The target was a NERD domain-containing protein from Enterobacteriaceae.

Target sequence: MHDRKMDFELVINLLNSFLKNKDIRKRLHYIVDNRINDWEKWLQIEFEQFIAAKRFQVKREVTAYLDPFLFPQNRLSKVDIILCQNKSLNDGFIFIEFKCTKSIAALKRGLEHDKLKIQSIIDCEYKIRNSFFVGFHLNCKPKEIDNMDTYVTEILKGSYAVFKICPCPANHNCNCTNNEIGVVLC

Starting minibinder sequence: GRRRRSPSEVLAEIRRELGIPSEEPEDVHRFLEENGLLDEFFATAYALMLIAFSDEDVADEVFEAIVAEMKELLRRYVVAREERRRRERQ

Co-folded model of the target and the binder:
């Protein structure tokens, strides 16, 4: 049996390991520094490849059917990533939606939409074991970060961290701008 | 612990109680949108999702109050549907 807390810890450990990779961090720094808009698909592909190199089953863009009374115009959805351990294949998959935005406000709207969407799945080839949202935002003001931290940790019972991703030594006075990225798991 | 019903499960129960068949989702949404109720409808679905997802120990009365709000929105649709059907037969 795979309770949500155990699966949450599994996903957060995979995300932490993924984000410690030097090549991934270098690419993220390039994205943040140049404020690139369309990196969500790149992130999904890299994460899939990272997971596939471990003892996991992983699939991208999995078709799911949504409750038409909640989503009448978009009854078909593609789930970004599903995964499970090879030894747990018969226990179902963890479903994960990804969102990458510049602002916290856009990330919150995407989070709310995607969580309702995944809870509205009424049919899928693969059994849903647990589901999570993984979100990324770029540099934001300290007050916005504090509000987001409260929202994610206290309301959604998730995890939120802000990372420094520039190549500079670990000090607070580097000359890099836009050198932080926020990461949400819920 | 008892798992709370999802927004889709609640909605299916309400539709069964009110006689809203699976073929009417577009009609329901059009009604809600035309009457400025669509945002309120999604707010109830979001609240149910948050309760079902968060594992919080929410009182049954709070959960059922949100269900009642969703049901009332759909009841208004049913009333409007029956009035339209009555007019079309005249």
């Amino acid at each position: 049996m795979h309770d949500r807390k155990m699966d949450f810890e599994l996903v957060i450990n995979l995300l932490n390991s993924f984000l410690k990779n030097k090549d991934i961090r270098k690419r993220l720094h390039y994205i943040v520094d140049n404020r690139i808009n369309d990196w969500e698909k790149w992130l999904q592909i890299e994460f899939e490849q990272f997971i596939a190199a471990k003892r996991f089953q992983v699939k991208r863009e999995v078709t799911a059917y949504l409750d038409p009374f909640l989503f009448p115009q978009n009854r078909l959805s593609k789930v970004d990533i599903i995964l499970c351990q090879n030894k747990s294949l018969n226990d179902g998959f963890i479903f994960i939606e990804f969102k990458c935005t510049k602002s916290i406000a856009a990330l919150k709207r995407g989070l709310e939409h995607d969580k309702l969407k995944i809870q509205s799945i009424i049919d899928c080839e693969y059994k849903i074991r647990n589901s999570f949202f993984v979100g990324f935002h770029l540099n934001c003001k300290p007050k916005e970060i504090d509000n987001m931290d409260t929202y994610v940790t206290e309301i959604l019972k998730g995890s939120y961290a802000v990372f420094k991703i520039c190549p500079c030594p670990a000090n607070h006075n580097c000359n890099c701008t836009n050198n932080e990225i926020g990461v949400v798991l819920c | 612990g008892r798992r709370r019903r999802s927004p889709s499960e609640v909605l299916a129960e309400i539709r069964r109680e009110l006689g809203i068949p699976s073929e009417e989702p577009e009609d329901v949404h059009r009604f809600l949108e035309e009457n400025g109720l669509l945002d309120e409808f999604f707010a109830t679905a979001y609240a149910l999702m948050l309760i079902a997802f968060s594992d919080e120990d929410v009182a049954d009365e709070v959960f059922e109050a949100i269900v009642a709000e969703m049901k009332e929105l759909l009841r208004r649709y049913v009333v409007a549907r029956e009035e339209r059907r009555r007019r079309e037969r005249q």

All structures and binding outcomes described here were predicted by a model rather than measured.

## Round 1: L11K

According to the model, the binder change L11K likely diminished binding. L11, in the first helix, had rested against F69 and L70 in a target loop, and with lysine there the binder could not be placed reliably. A charged side chain was probably a poor partner for these nonpolar residues. The starting design remained the incumbent, the best design so far.

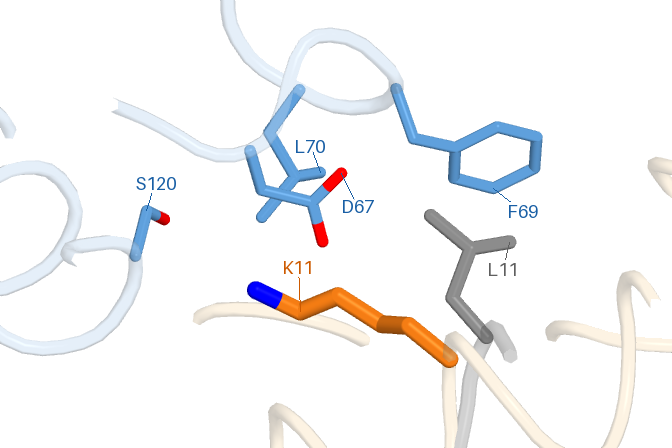
L11K beside target D67, F69, L70 and S120, with the old side chain gray, the new one orange and target residues blue. Only one of the repeated predictions is pictured each time, with dashes for its possible hydrogen bonds; some don't hold up in repeat predictions, and the text doesn't count them.

## Round 2: R15K

Edited by R15K, the binder was expected to hold the target about as strongly as before. Lysine kept the contact that arginine had made from the first helix to target F69, although binder I20 lost touch with that ring. Either side chain could presumably offer its hydrocarbon stem to F69. The incumbent kept R15.

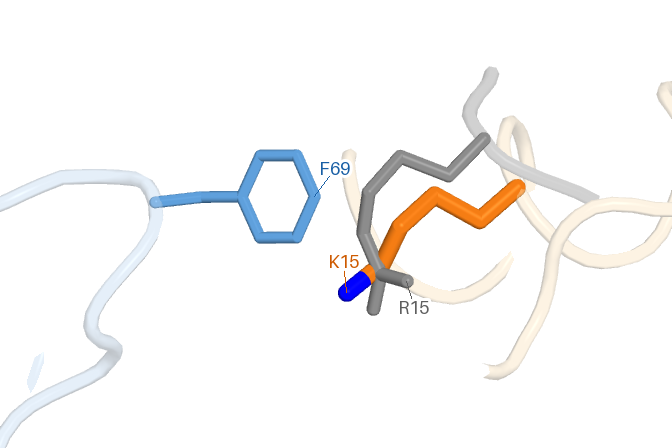
R15K beside target F69.

## Round 3: P25S and V28A

Grafting P25S and V28A onto the incumbent loosened its predicted grip. In the second helix, P25 had lain against target P68 and F69, and V28 against F69. The variant had no dependable placement and was dropped. Both changes removed nonpolar surface, a plausible cause, but their effects could not be separated.

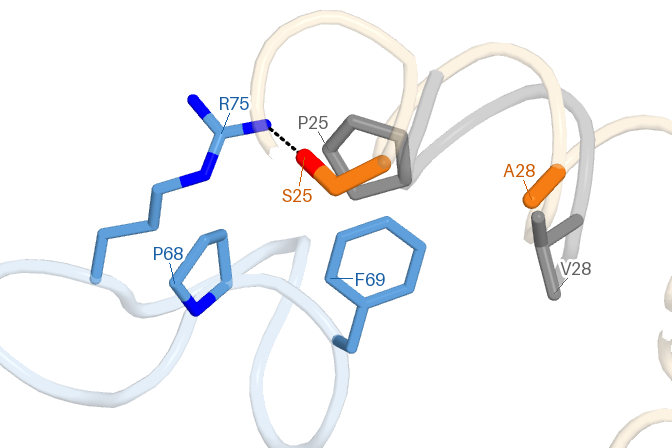
P25S and V28A near target P68, F69 and R75.

## Round 4: P25R and Y46G

With P25R and Y46G in place, predicted binding fell. One change put a charge where proline had met target P68 and F69; the other removed a third-helix ring that had leaned on target E112. The modelled complex was too uncertain to show new contacts, and this round alone could not assign the loss. Neither change was kept.

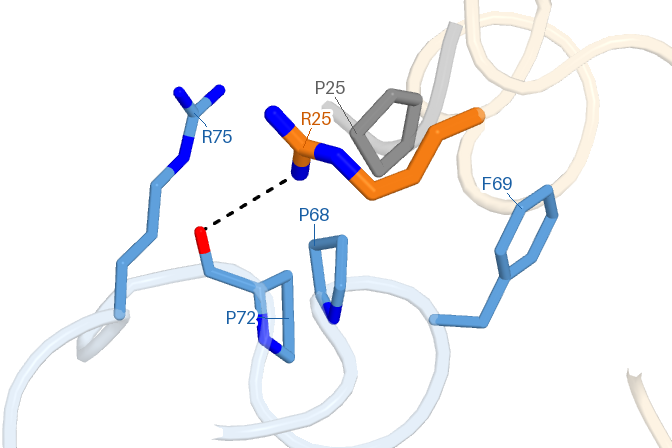
P25R near target P68, F69, P72 and R75.

## Round 5: E26Y

In the E26Y variant, the computed interaction with the target was roughly preserved. The second-helix glutamate had formed a salt bridge with target R75, whereas tyrosine lay against target P72 and Q73. The exchange of an ion pair for ring packing appeared about even, and the incumbent stood.

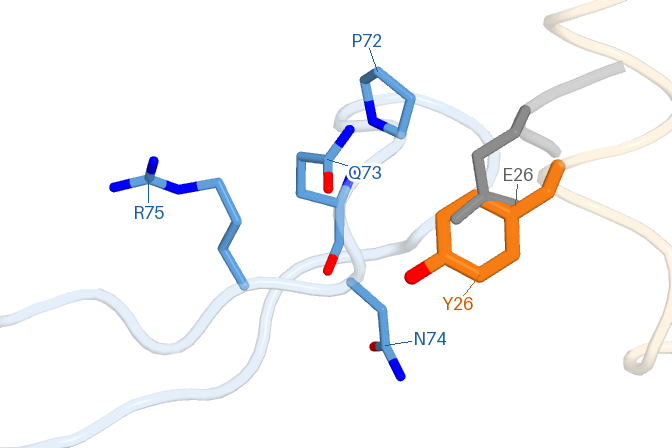
E26Y alongside target P72, Q73, N74 and R75.

## Round 6: I20K

The model indicated that I20K likely weakened binding. I20 had reached target F69 from the loop between the binder's first two helices, and the lysine variant found no well-defined position on the target. Lysine had been tolerated in place of R15, but here it displaced a wholly nonpolar residue, which probably suited the ring better. I20 stayed.

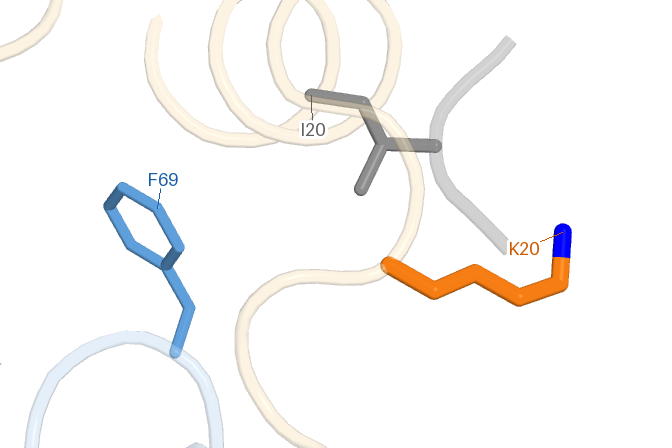
I20K next to target F69.

## Round 7: P25F

Once edited by P25F, the binder was predicted to bind more strongly. Phenylalanine retained proline's contacts with target P68 and F69 and extended to P72 and R75. Binder E26 gave up its salt bridge to R75, while binder F53 gained a contact with target L156. The broad ring seemed to cover enough of the target loop to outweigh the lost ion pair, and this variant became the incumbent.

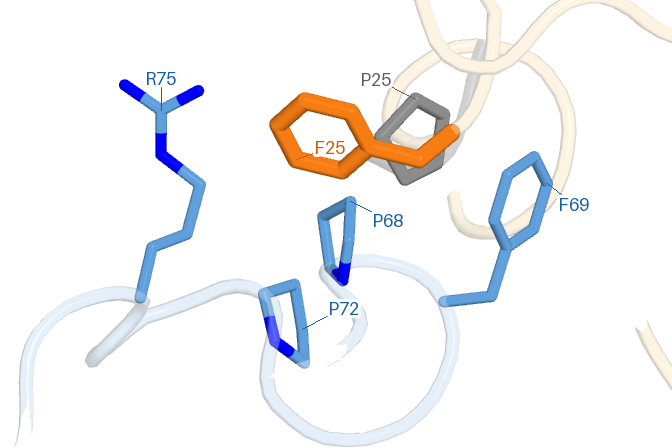
P25F with target P68, F69, P72 and R75.

## Round 8: Y46G

Introducing Y46G into the incumbent left its modelled grip essentially unchanged. Tyrosine had touched E112 and L116 on a target helix; glycine made no lasting contact, and binder F53 also parted from target C186. The tyrosine apparently brought little net benefit. This pointed to P25R as the likelier liability in round 4, although the background differed. Y46G was not adopted.

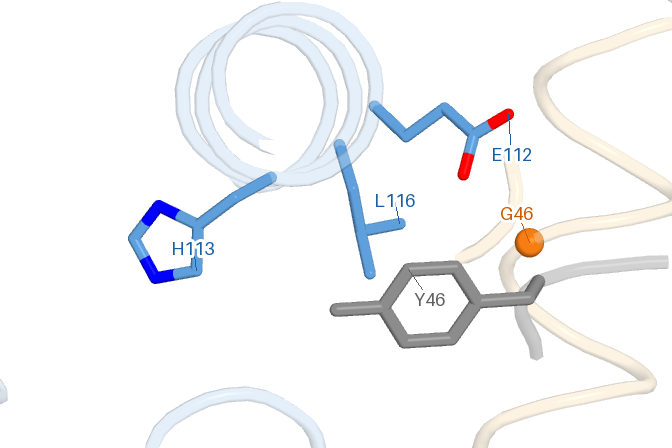
Y46G opposite target E112, H113 and L116.

## Round 9: H29L

With H29L in the second helix, predicted binding fell sharply. Histidine had sat against target F69 and P72 and made a hydrogen bond to the F69 backbone. The leucine variant could not be positioned with confidence, leaving it unclear whether the ring's flat shape or its polarity mattered more. H29 was retained.

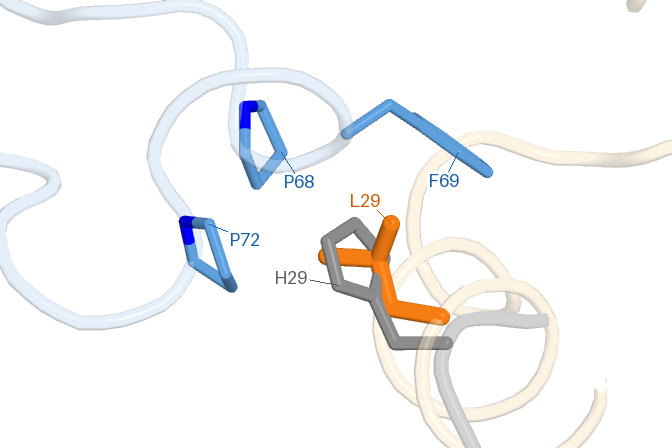
H29L, with the variant laid onto the earlier design's pose, near target P68, F69 and P72.

## Round 10: Y46I

In the Y46I variant, the predicted interaction was greatly strengthened. Isoleucine touched target E112 and L116, as tyrosine had, and binder L50 now reached E112 too. Binder P7 and F53 lost their respective contacts with target Q119 and C186, and binder H29 lost its hydrogen bond to target F69.

The contacts alone did not explain so large a gain. Since simply removing the ring had been neutral, the compact, branched isoleucine may have supplied a better fit of its own against the target helix. Y46I joined P25F in the incumbent.

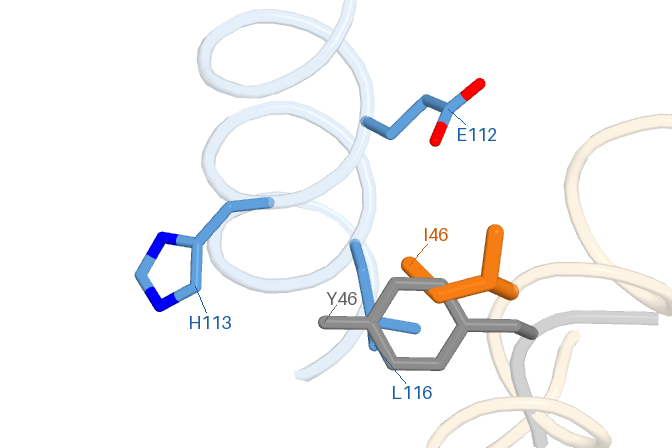
Y46I facing target E112, H113 and L116.

## Round 11: I46N and L50S

By the model's account, I46N with L50S likely reduced binding by a wide margin. Asparagine only grazed target L116, serine made no stable contact, and binder positions 46, 49 and 50 all lost their packing against target E112. Binder H29 regained its packing and hydrogen bond with target F69, and binder F53 returned to target C186, without making up the loss. The third helix probably needed nonpolar bulk here, and both changes were discarded.

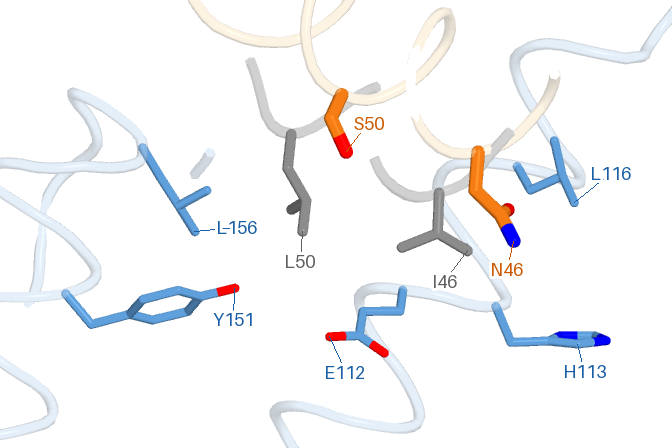
I46N and L50S near target E112, H113, L116, Y151 and L156.

## Round 12: S8D and F25L

Altered by S8D and F25L, the binder was expected to bind far less strongly. S8, in the first helix, had made a hydrogen bond to target D67, and F25 had spanned target P68, F69, P72 and R75. No trustworthy arrangement emerged for the variant. Aspartate may have repelled D67, leucine may have covered less of the loop, or both. The incumbent stood.

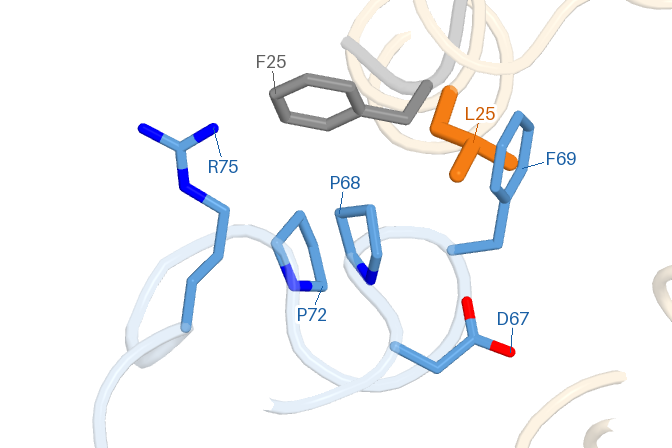
F25L, with the variant superimposed on the earlier design's pose, near target D67, P68, F69, P72 and R75.

## Round 13: F25Y and F42W

Adding F25Y and F42W to the incumbent loosened its computed hold. Tyrosine stayed against target P68, F69 and P72 but lost R75. In the third helix, tryptophan kept F42's contacts with target F71 and L116 and added H113. Either the added hydroxyl or the larger ring could have fitted poorly, and neither was carried forward.

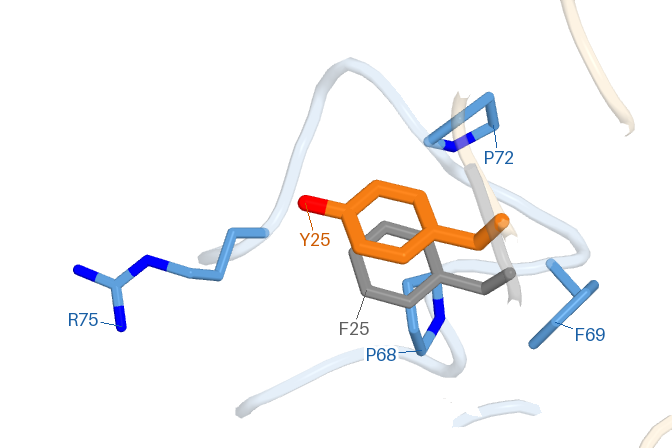
F25Y beside target P68, F69, P72 and R75.

## Round 14: F25I

With F25I alone, modelled binding dropped steeply. Isoleucine reached target P68 and F69, like the original proline, but no longer met P72 or R75. The hydrogen bond from binder H29 to the target F69 backbone reappeared without compensating. Nonpolar character thus seemed insufficient at position 25 without the reach of a flat ring, and F25 stayed.

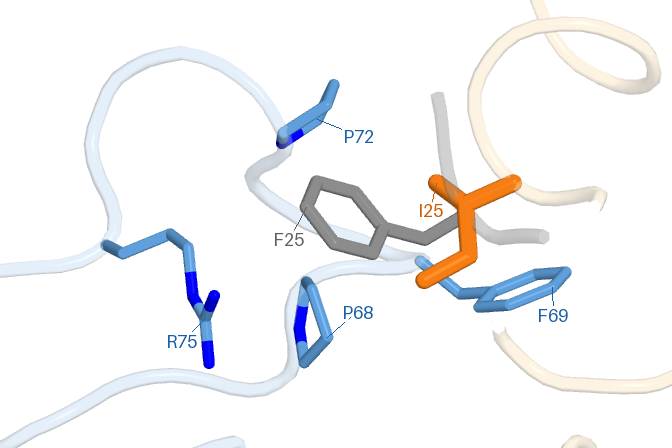
F25I near target P68, F69, P72 and R75.

## Round 15: L50R and A52R

In the variant carrying L50R and A52R, the predicted interaction was strengthened. L50 had simply rested against target E112, whereas R50 formed a salt bridge with it and lay against target I155. A52 had lacked a steady partner, whereas R52 made a hydrogen bond to target Q119. Binder E56 also recovered a salt bridge with target K157.

Arginine's long stem and charged tip plausibly suited this mixed polar and nonpolar surface, though neither third-helix change could be credited alone. Both entered the incumbent.

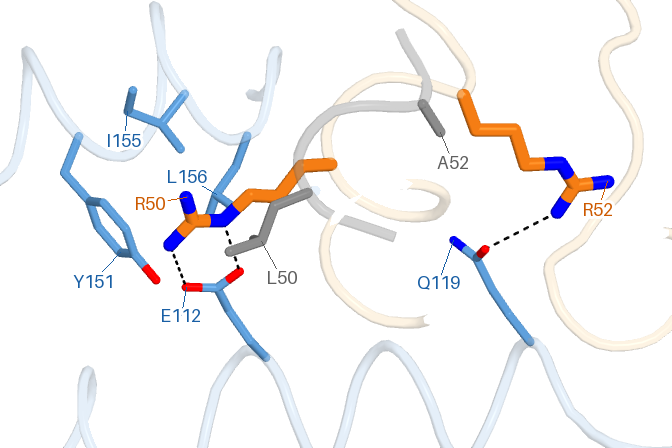
L50R and A52R with target E112, Q119, Y151, I155 and L156.

## Round 16: S8D and H29V

The model suggested that S8D with H29V likely diminished binding severely. Serine had made a hydrogen bond to target D67, and histidine had touched target P72; the variant's placement was too doubtful to read. Each position had figured in an earlier large loss, so charge repulsion and removal of the histidine ring were both credible causes. The pair was rejected.

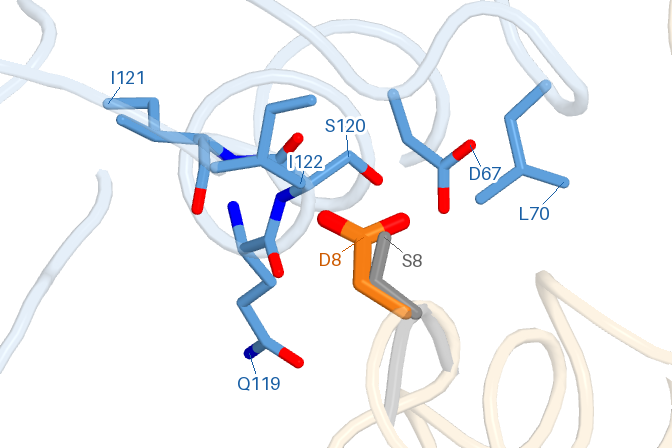
S8D, with the variant overlaid on the earlier design's pose, near target D67, L70 and Q119 to I122.

## Round 17: R15H and E56Q

Changed by R15H and E56Q, the binder was predicted to bind less strongly. Histidine still met target F69, but binder I20 and V28 lost that ring, and binder I46 lost target L116. Glutamine, in the loop after the third helix, merely brushed target K157 where glutamate had formed a salt bridge.

New contacts, from binder A12 to target F69 and from binder E26 to target P72 and Q73, did not offset this. The rearranged packing or the missing charge could have been responsible, and the incumbent remained.

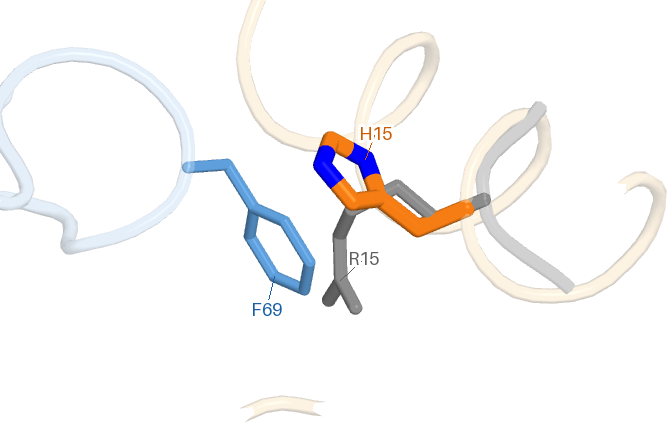
R15H beside target F69, with the old binder laid onto the new pose.

## Round 18: E56D

Grafting E56D onto the incumbent left its predicted grip much the same. Aspartate, though shorter than glutamate, maintained the salt bridge with target K157. This suggested that the exact length mattered little while the negative charge remained. The incumbent kept E56.

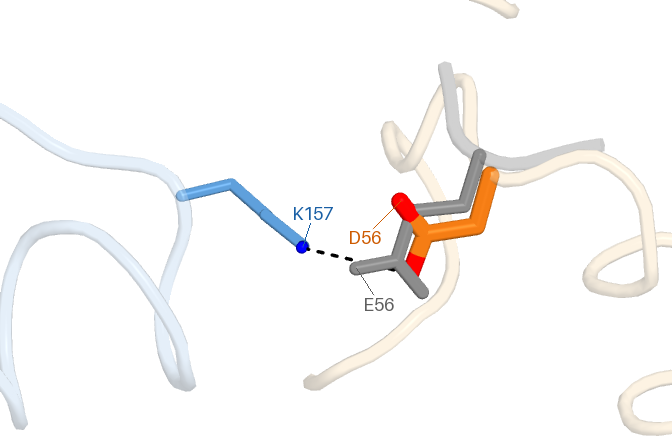
E56D next to target K157.

## The resulting design and the target's preferences

The best design overall was the incumbent from round 15, carrying P25F, Y46I, L50R and A52R. It was predicted to bind far better than the starting design, with a confidently modelled interface.

Final sequence: GRRRRSPSEVLAEIRRELGIPSEEFEDVHRFLEENGLLDEFFATAIALMRIRFSDEDVADEVFEAIVAEMKELLRRYVVAREERRRRERQ

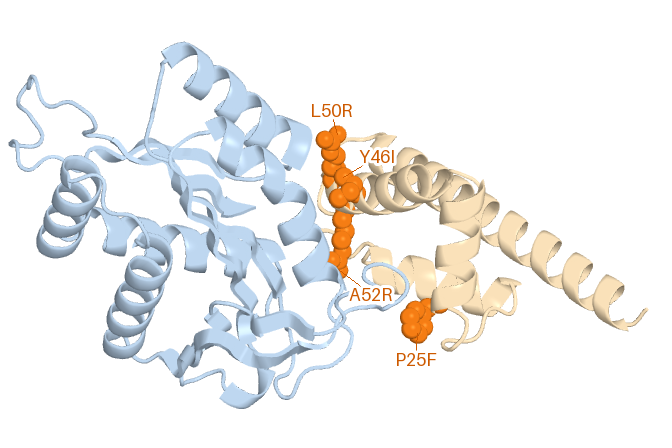
The whole final complex, with the target pale blue, the binder pale orange and side chains that differ from the start as orange spheres.

At the target loop from D67 to R75, the predictions favored largely nonpolar cover. Binder L11, I20, F25 and V28 gathered around target F69, joined by arginine or lysine at position 15. Phenylalanine fared best at position 25, where it also reached target P72 and R75. Histidine was best left at position 29, although its hydrogen bond appeared dispensable, and serine at position 8, opposite target D67.

Along the target helix from E112 to Q119, the predictions favored a compact, branched hydrophobe at binder position 46, with F42 and M49 packing nearby. They also favored arginines at positions 50 and 52, tested only together, facing target E112 and Q119. Either acidic residue at position 56 paired with target K157.

The clearest changes to avoid were lysine at 11 or 20, isoleucine at 25 and leucine at 29. On the weaker evidence of paired changes, the predictions also disfavored aspartate at 8, small polar residues at 46 and 50, smaller side chains at 25 and 28, larger aromatics at 25 and 42, arginine at 25, and histidine at 15 combined with loss of the charge at 56.